The target, a thioesterase superfamily protein from Eubacteriales: MISKTKLIVRYQETDQMGIVHHSVYPIWFECGRTDFIKKAGLSYSQMEKEGVKLPLRSLRCNYYHPSYFEDEIVIKTGISYLTPTRIVFSYEVYRKGFLKPIVTGETEHVWVNKDLKPVNMKKYRPELYNLISAIFNEEGCV

The starting binder, a nanobody (VHH): QVQLQESGGGLVQAGGSLRLSCAASGSSGKFYSAGWYRQAPGKQREFVAISVKGVRFYAGSVKGRFTISRDNAKNTVYLQMNSLEPEDTAVYYCNVKQDDDDYWGQGTQVTVSA

The site was mostly helical, running through target residues Lys38 to Glu50 and Glu127 to Glu139 and taking in the N-terminus. The binder's CDR2 residues Ile50, Val52, Val55 and Phe57 lay around target Leu131 and Ala134, while its Tyr32 and Lys97 met target Met1 and Lys39, respectively. Numbering is sequential along each chain and follows no antibody scheme. All structures and outcomes here were computed, not measured. Every edit was to the binder, and each variant was built on the incumbent, the best design so far.

Next to the starting design, the Tyr58Phe and Lys97Arg variant was predicted to bind about equally well. Position 58 in CDR2 only grazed target Glu50, with or without its hydroxyl. In CDR3, arginine kept lysine's charge and its packing against target Lys39. Neither edit was kept.

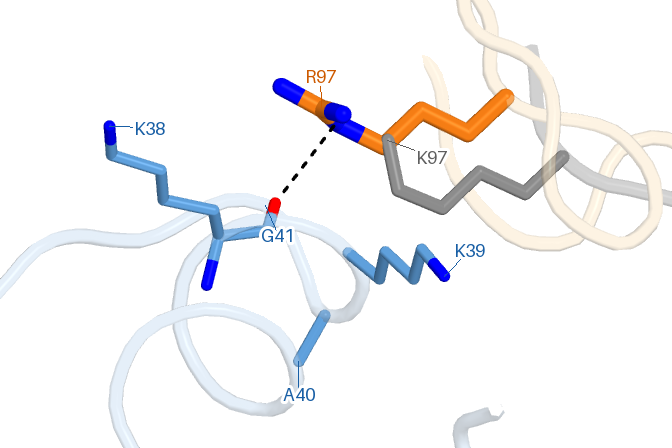
Lys97Arg near target Lys38 to Gly41, with the old side chain gray, the new one orange and target residues blue. Only one of the repeated predictions is pictured each time, with dashes for its possible hydrogen bonds; a bond that most other predictions lack is treated as absent in the text.

With Tyr32Arg and Phe57Asn in place, the binder was predicted to fall far short of the incumbent. Tyr32 in CDR1 had rested on target Met1 and Glu138, and Phe57 on target Leu42, Glu50, Glu127, Leu128 and Leu131. No reliable pose emerged. Trading aromatic rings for polar groups probably cost nonpolar packing, though either edit could have been responsible.

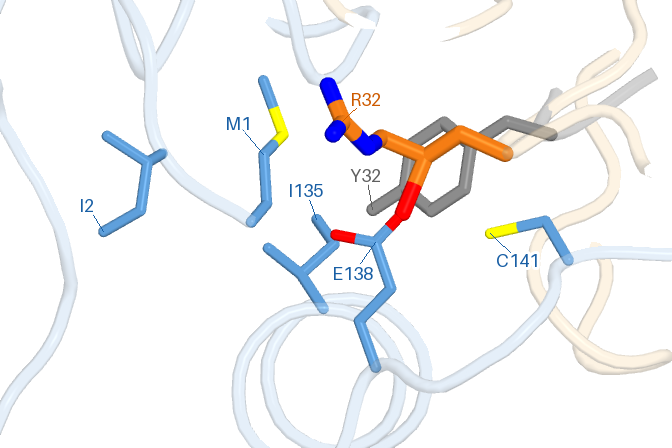
Tyr32Arg near target Met1, Ile135 and Glu138.

The pair Phe57Leu and Asp99Val ranked far below the incumbent in predicted binding. The complex could not be modelled with confidence. Asp99 in CDR3 had made no steady contact, so suspicion fell on position 57, where leucine kept the hydrophobicity but lacked the ring's broad, flat face.

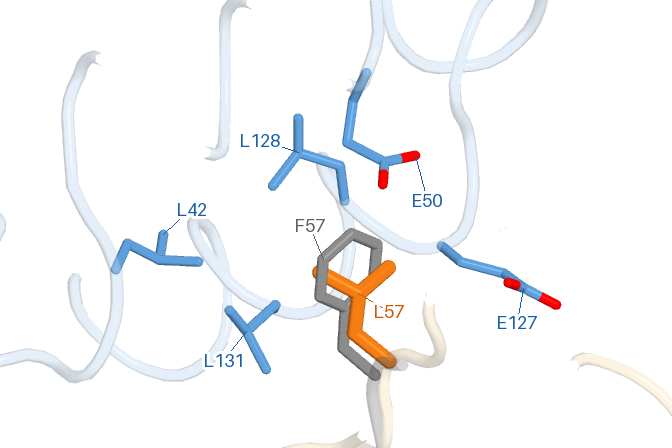
Phe57Leu beside target Leu42, Leu128 and Leu131.

Against the incumbent, the Ile50Val and Phe57Leu variant was predicted to bind far worse. Ile50 had packed against target Gly41 and Leu131, so both edits trimmed side chains that met the same leucine. They may have left it poorly covered, but there was no dependable pose to inspect.

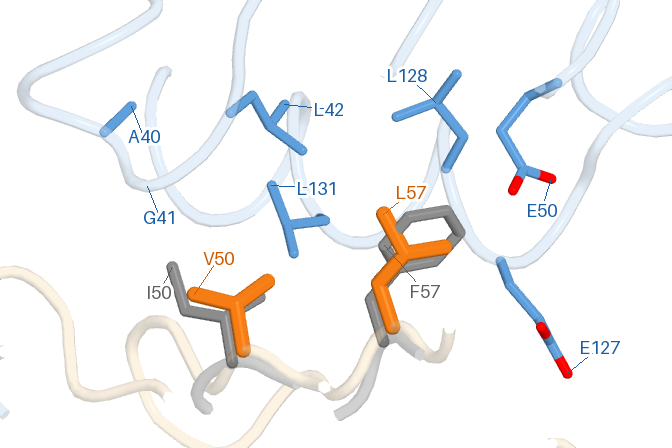
Phe57Leu and Ile50Val near target Gly41, Leu42 and Leu131.

Carrying Val55Met and Lys97Trp, the binder fell far behind the incumbent in the prediction. Val55 had sat against target Asn130 and Ala134, and Lys97 against target Lys39. No convincing pose was found. Either the longer methionine or the bulky indole might have crowded the interface.

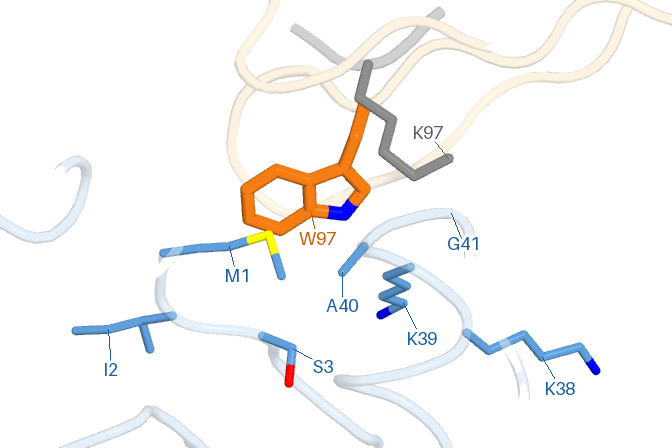
Lys97Trp near target Met1, Lys38 and Lys39.

The CDR2 edits Lys53Arg and Ala59His lowered predicted binding relative to the incumbent. Lys53 had only brushed target Glu138 and Glu139, whereas Arg53 hydrogen-bonded to the backbone of target Ala134. Position 59 exchanged a glancing contact with target Glu50 for one with Gln46, and binder Val52 gained packing on target Ile135. These apparent gains did not explain the decline.

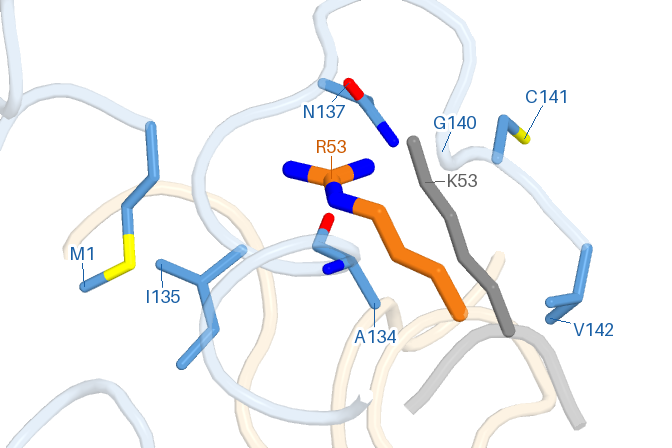
Lys53Arg near target Ala134, Ile135 and Asn137.

Compared with the incumbent, the Ile50Val and Phe57Pro variant was expected to bind far more weakly. It could not be placed confidently on the target. Proline offered little to replace the ring's packing on the target leucines and, lacking an amide hydrogen, may also have disturbed the CDR2 backbone. The shorter Val50 was unlikely to compensate.

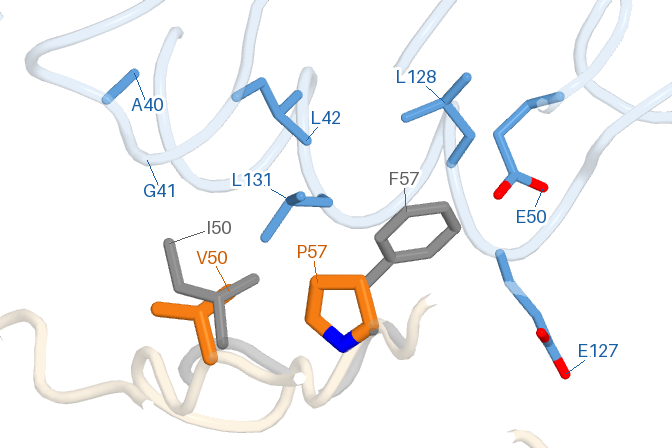
Phe57Pro and Ile50Val, laid onto the earlier design's pose, near target Gly41, Leu128 and Leu131.

With Phe57Ile and Asp99Leu, the binder was predicted to underperform the incumbent by a wide margin. Again the pose was uncertain. As position 99 had been free of steady contacts, the likelier cause was that a branched aliphatic side chain could not span the surface Phe57 had covered.

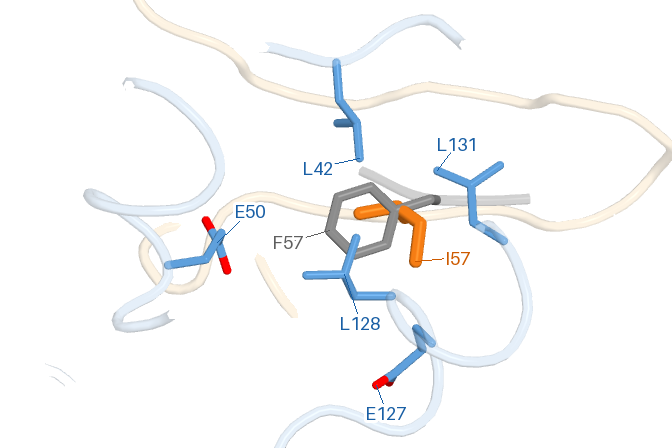
Phe57Ile beside target Leu42, Glu50 and Leu131.

The combination of Tyr32Met and Asp99Trp stood about level with the incumbent in predicted binding. Met32 kept tyrosine's contact with target Glu138 but lost the one with Met1, which Trp99 now packed against. One nonpolar contact may have stood in for the other. The starting design remained the incumbent.

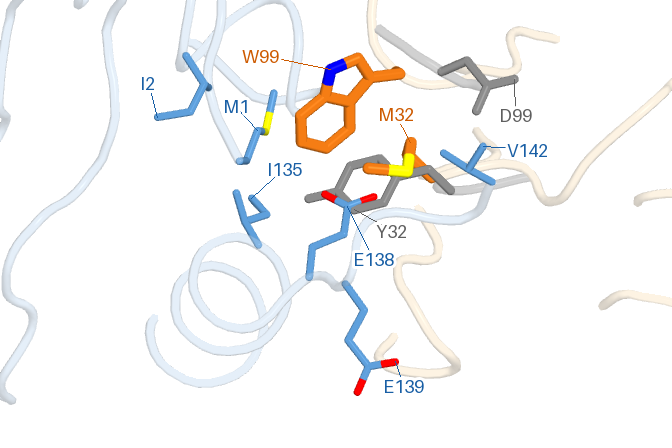
Tyr32Met and Asp99Trp near target Met1 and Glu138.

Next to the incumbent, the Lys97His and Asp99Gly variant had much the same predicted binding. His97 packed on target Lys39 as lysine had, and Gly99, like aspartate, made no steady contact. Binder Asp100 gained packing and a salt bridge with target Lys4, but this brought no net advantage, and the edits were set aside.

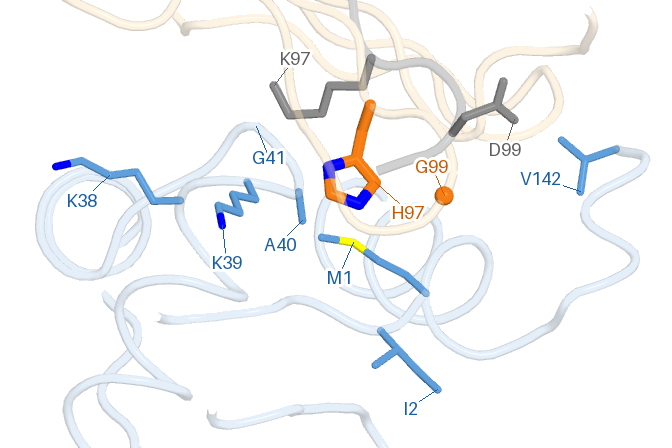
Lys97His and Asp99Gly near target Met1, Lys38 and Lys39.

With Lys53Ala and Phe57Leu in place, the binder's predicted binding dropped far below the incumbent's. No trustworthy pose remained. Lys53 had been only marginally in contact, and Leu57 had now fared equally badly with different partner edits, which pointed to loss of the ring as the shared cause.

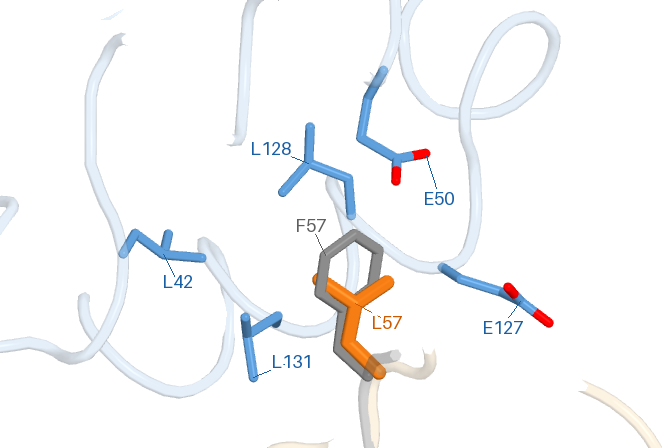
Phe57Leu beside target Glu127, Leu128 and Leu131.

The pair Tyr32Phe and Asp99Gly outperformed the incumbent in predicted binding. Phe32 retained the contacts with target Met1 and Glu138 and added Ile135, a nonpolar neighbor that plausibly suited a ring without a hydroxyl. Gly99 still made no steady contact, although it could have loosened CDR3, so the credit could not be divided. Both edits were carried forward in the new incumbent.

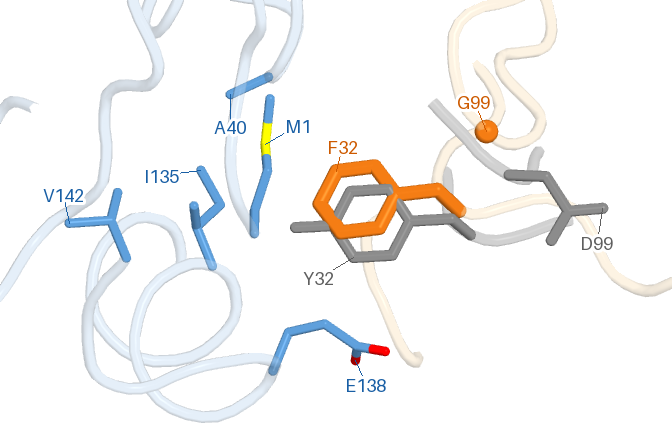
Tyr32Phe and Asp99Gly near target Met1, Ile135 and Glu138.

Against this incumbent, the Lys97His and Asp102Glu variant was predicted to bind better. His97 kept the packing on target Lys39 and added a hydrogen bond to the Lys38 backbone. Glu102 in CDR3 just reached target Lys38, where aspartate had made no steady contact. Binder Asp100 gained a hydrogen bond to the backbone of target Lys4 and a salt bridge with Lys39. Phe32 picked up target Ala40, while Phe57 lost Leu42.

A less positive CDR3 plausibly suited these target lysines. Yet His97 had brought no gain in its earlier setting, so the improvement could be assigned only to the pair. This variant became the incumbent.

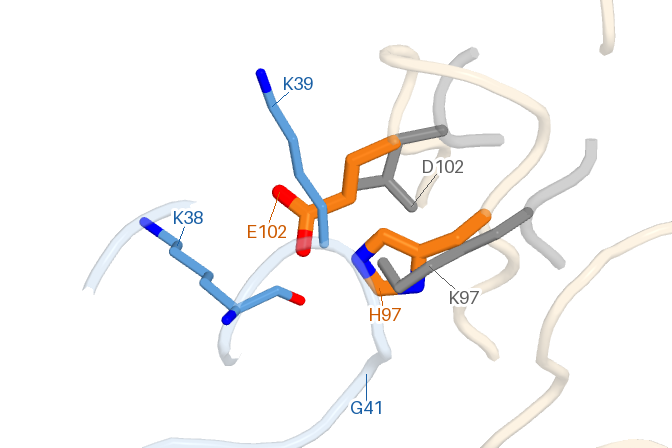
Lys97His and Asp102Glu near target Lys38, Lys39 and Gly41.

With Lys30Arg and Gln98Arg, the binder appeared in the prediction to match the incumbent. Neither position 30 in CDR1 nor position 98 in CDR3 held a steady target contact before or after, which probably left the arginines little to contribute. They were not retained.

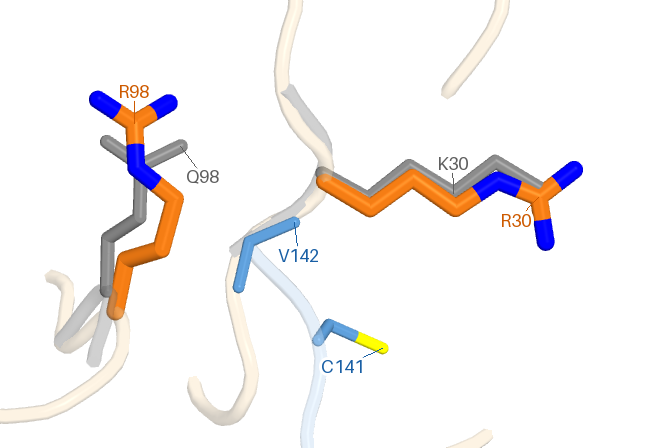
Lys30Arg and Gln98Arg, with target Cys141 and Val142.

The edits Val52Ile and His97Arg placed the binder below the incumbent in predicted binding. Ile52 added target Ile135 to valine's contacts with Leu131 and Ala134. Arg97 packed on target Met1 and Lys39 but lost the hydrogen bond to Lys38, and binder Asp100 lost both its backbone bond to target Lys4 and its salt bridge with Lys39. Losing this polar network may have outweighed the extra packing. That would fit arginine's being tolerated earlier, before the network existed, although crowding by Ile52 could not be excluded.

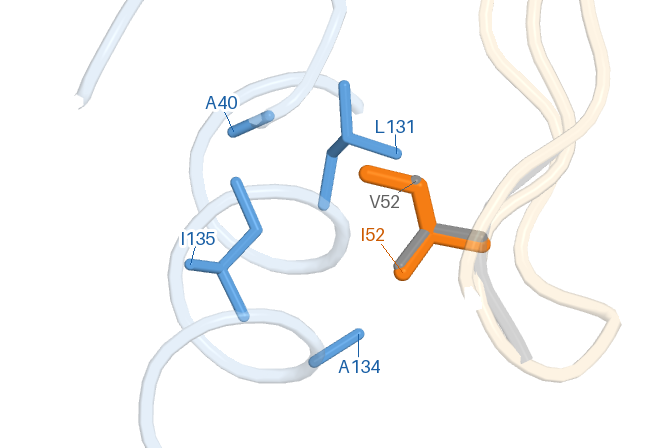
Val52Ile near target Leu131, Ala134 and Ile135.

The best design thus carried Tyr32Phe, Lys97His, Asp99Gly and Asp102Glu. Its predicted binding was far better than that of the starting design, and its interface was modelled with moderate confidence.

Its sequence: QVQLQESGGGLVQAGGSLRLSCAASGSSGKFFSAGWYRQAPGKQREFVAISVKGVRFYAGSVKGRFTISRDNAKNTVYLQMNSLEPEDTAVYYCNVHQGDDEYWGQGTQVTVSA

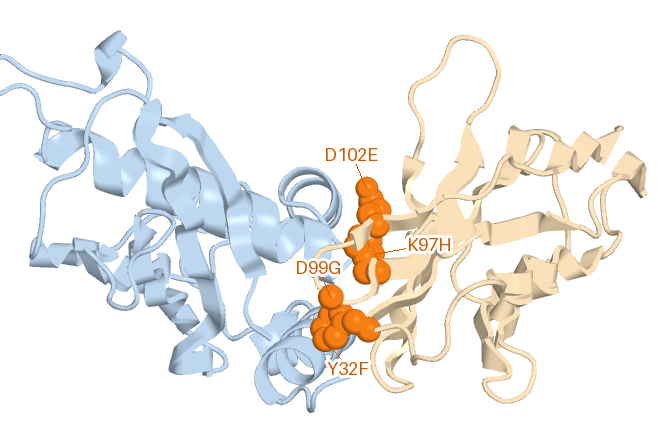
The final complex, with the target pale blue, the binder pale orange and the side chains that differ from the start as orange spheres.

For this target, the predictions favored a nonpolar CDR2 face over target Leu128, Leu131 and Ala134, made of Phe57 and the compact Ile50, Val52 and Val55. Every variant that replaced Phe57, whether with an aliphatic or a polar residue, fared far worse, although each carried a second edit. At binder position 32 they favored a hydrophobic ring against target Met1, Ala40, Ile135 and Glu138. Facing the target's lysines, they favored His97 and an acidic Asp100, accompanied by Gly99 and Glu102.

Other contacts of the final model were never edited. Binder Ser33 and Tyr37 hydrogen-bonded to the backbone at target Ala40 and Gly41, respectively, Phe47 packed on target Gln46, and Lys63 paired with target Glu127. The main things to avoid were loss of the ring at position 57 and, less certainly, larger side chains at 52, 55 or 97. Added contacts alone did not guarantee better predicted binding.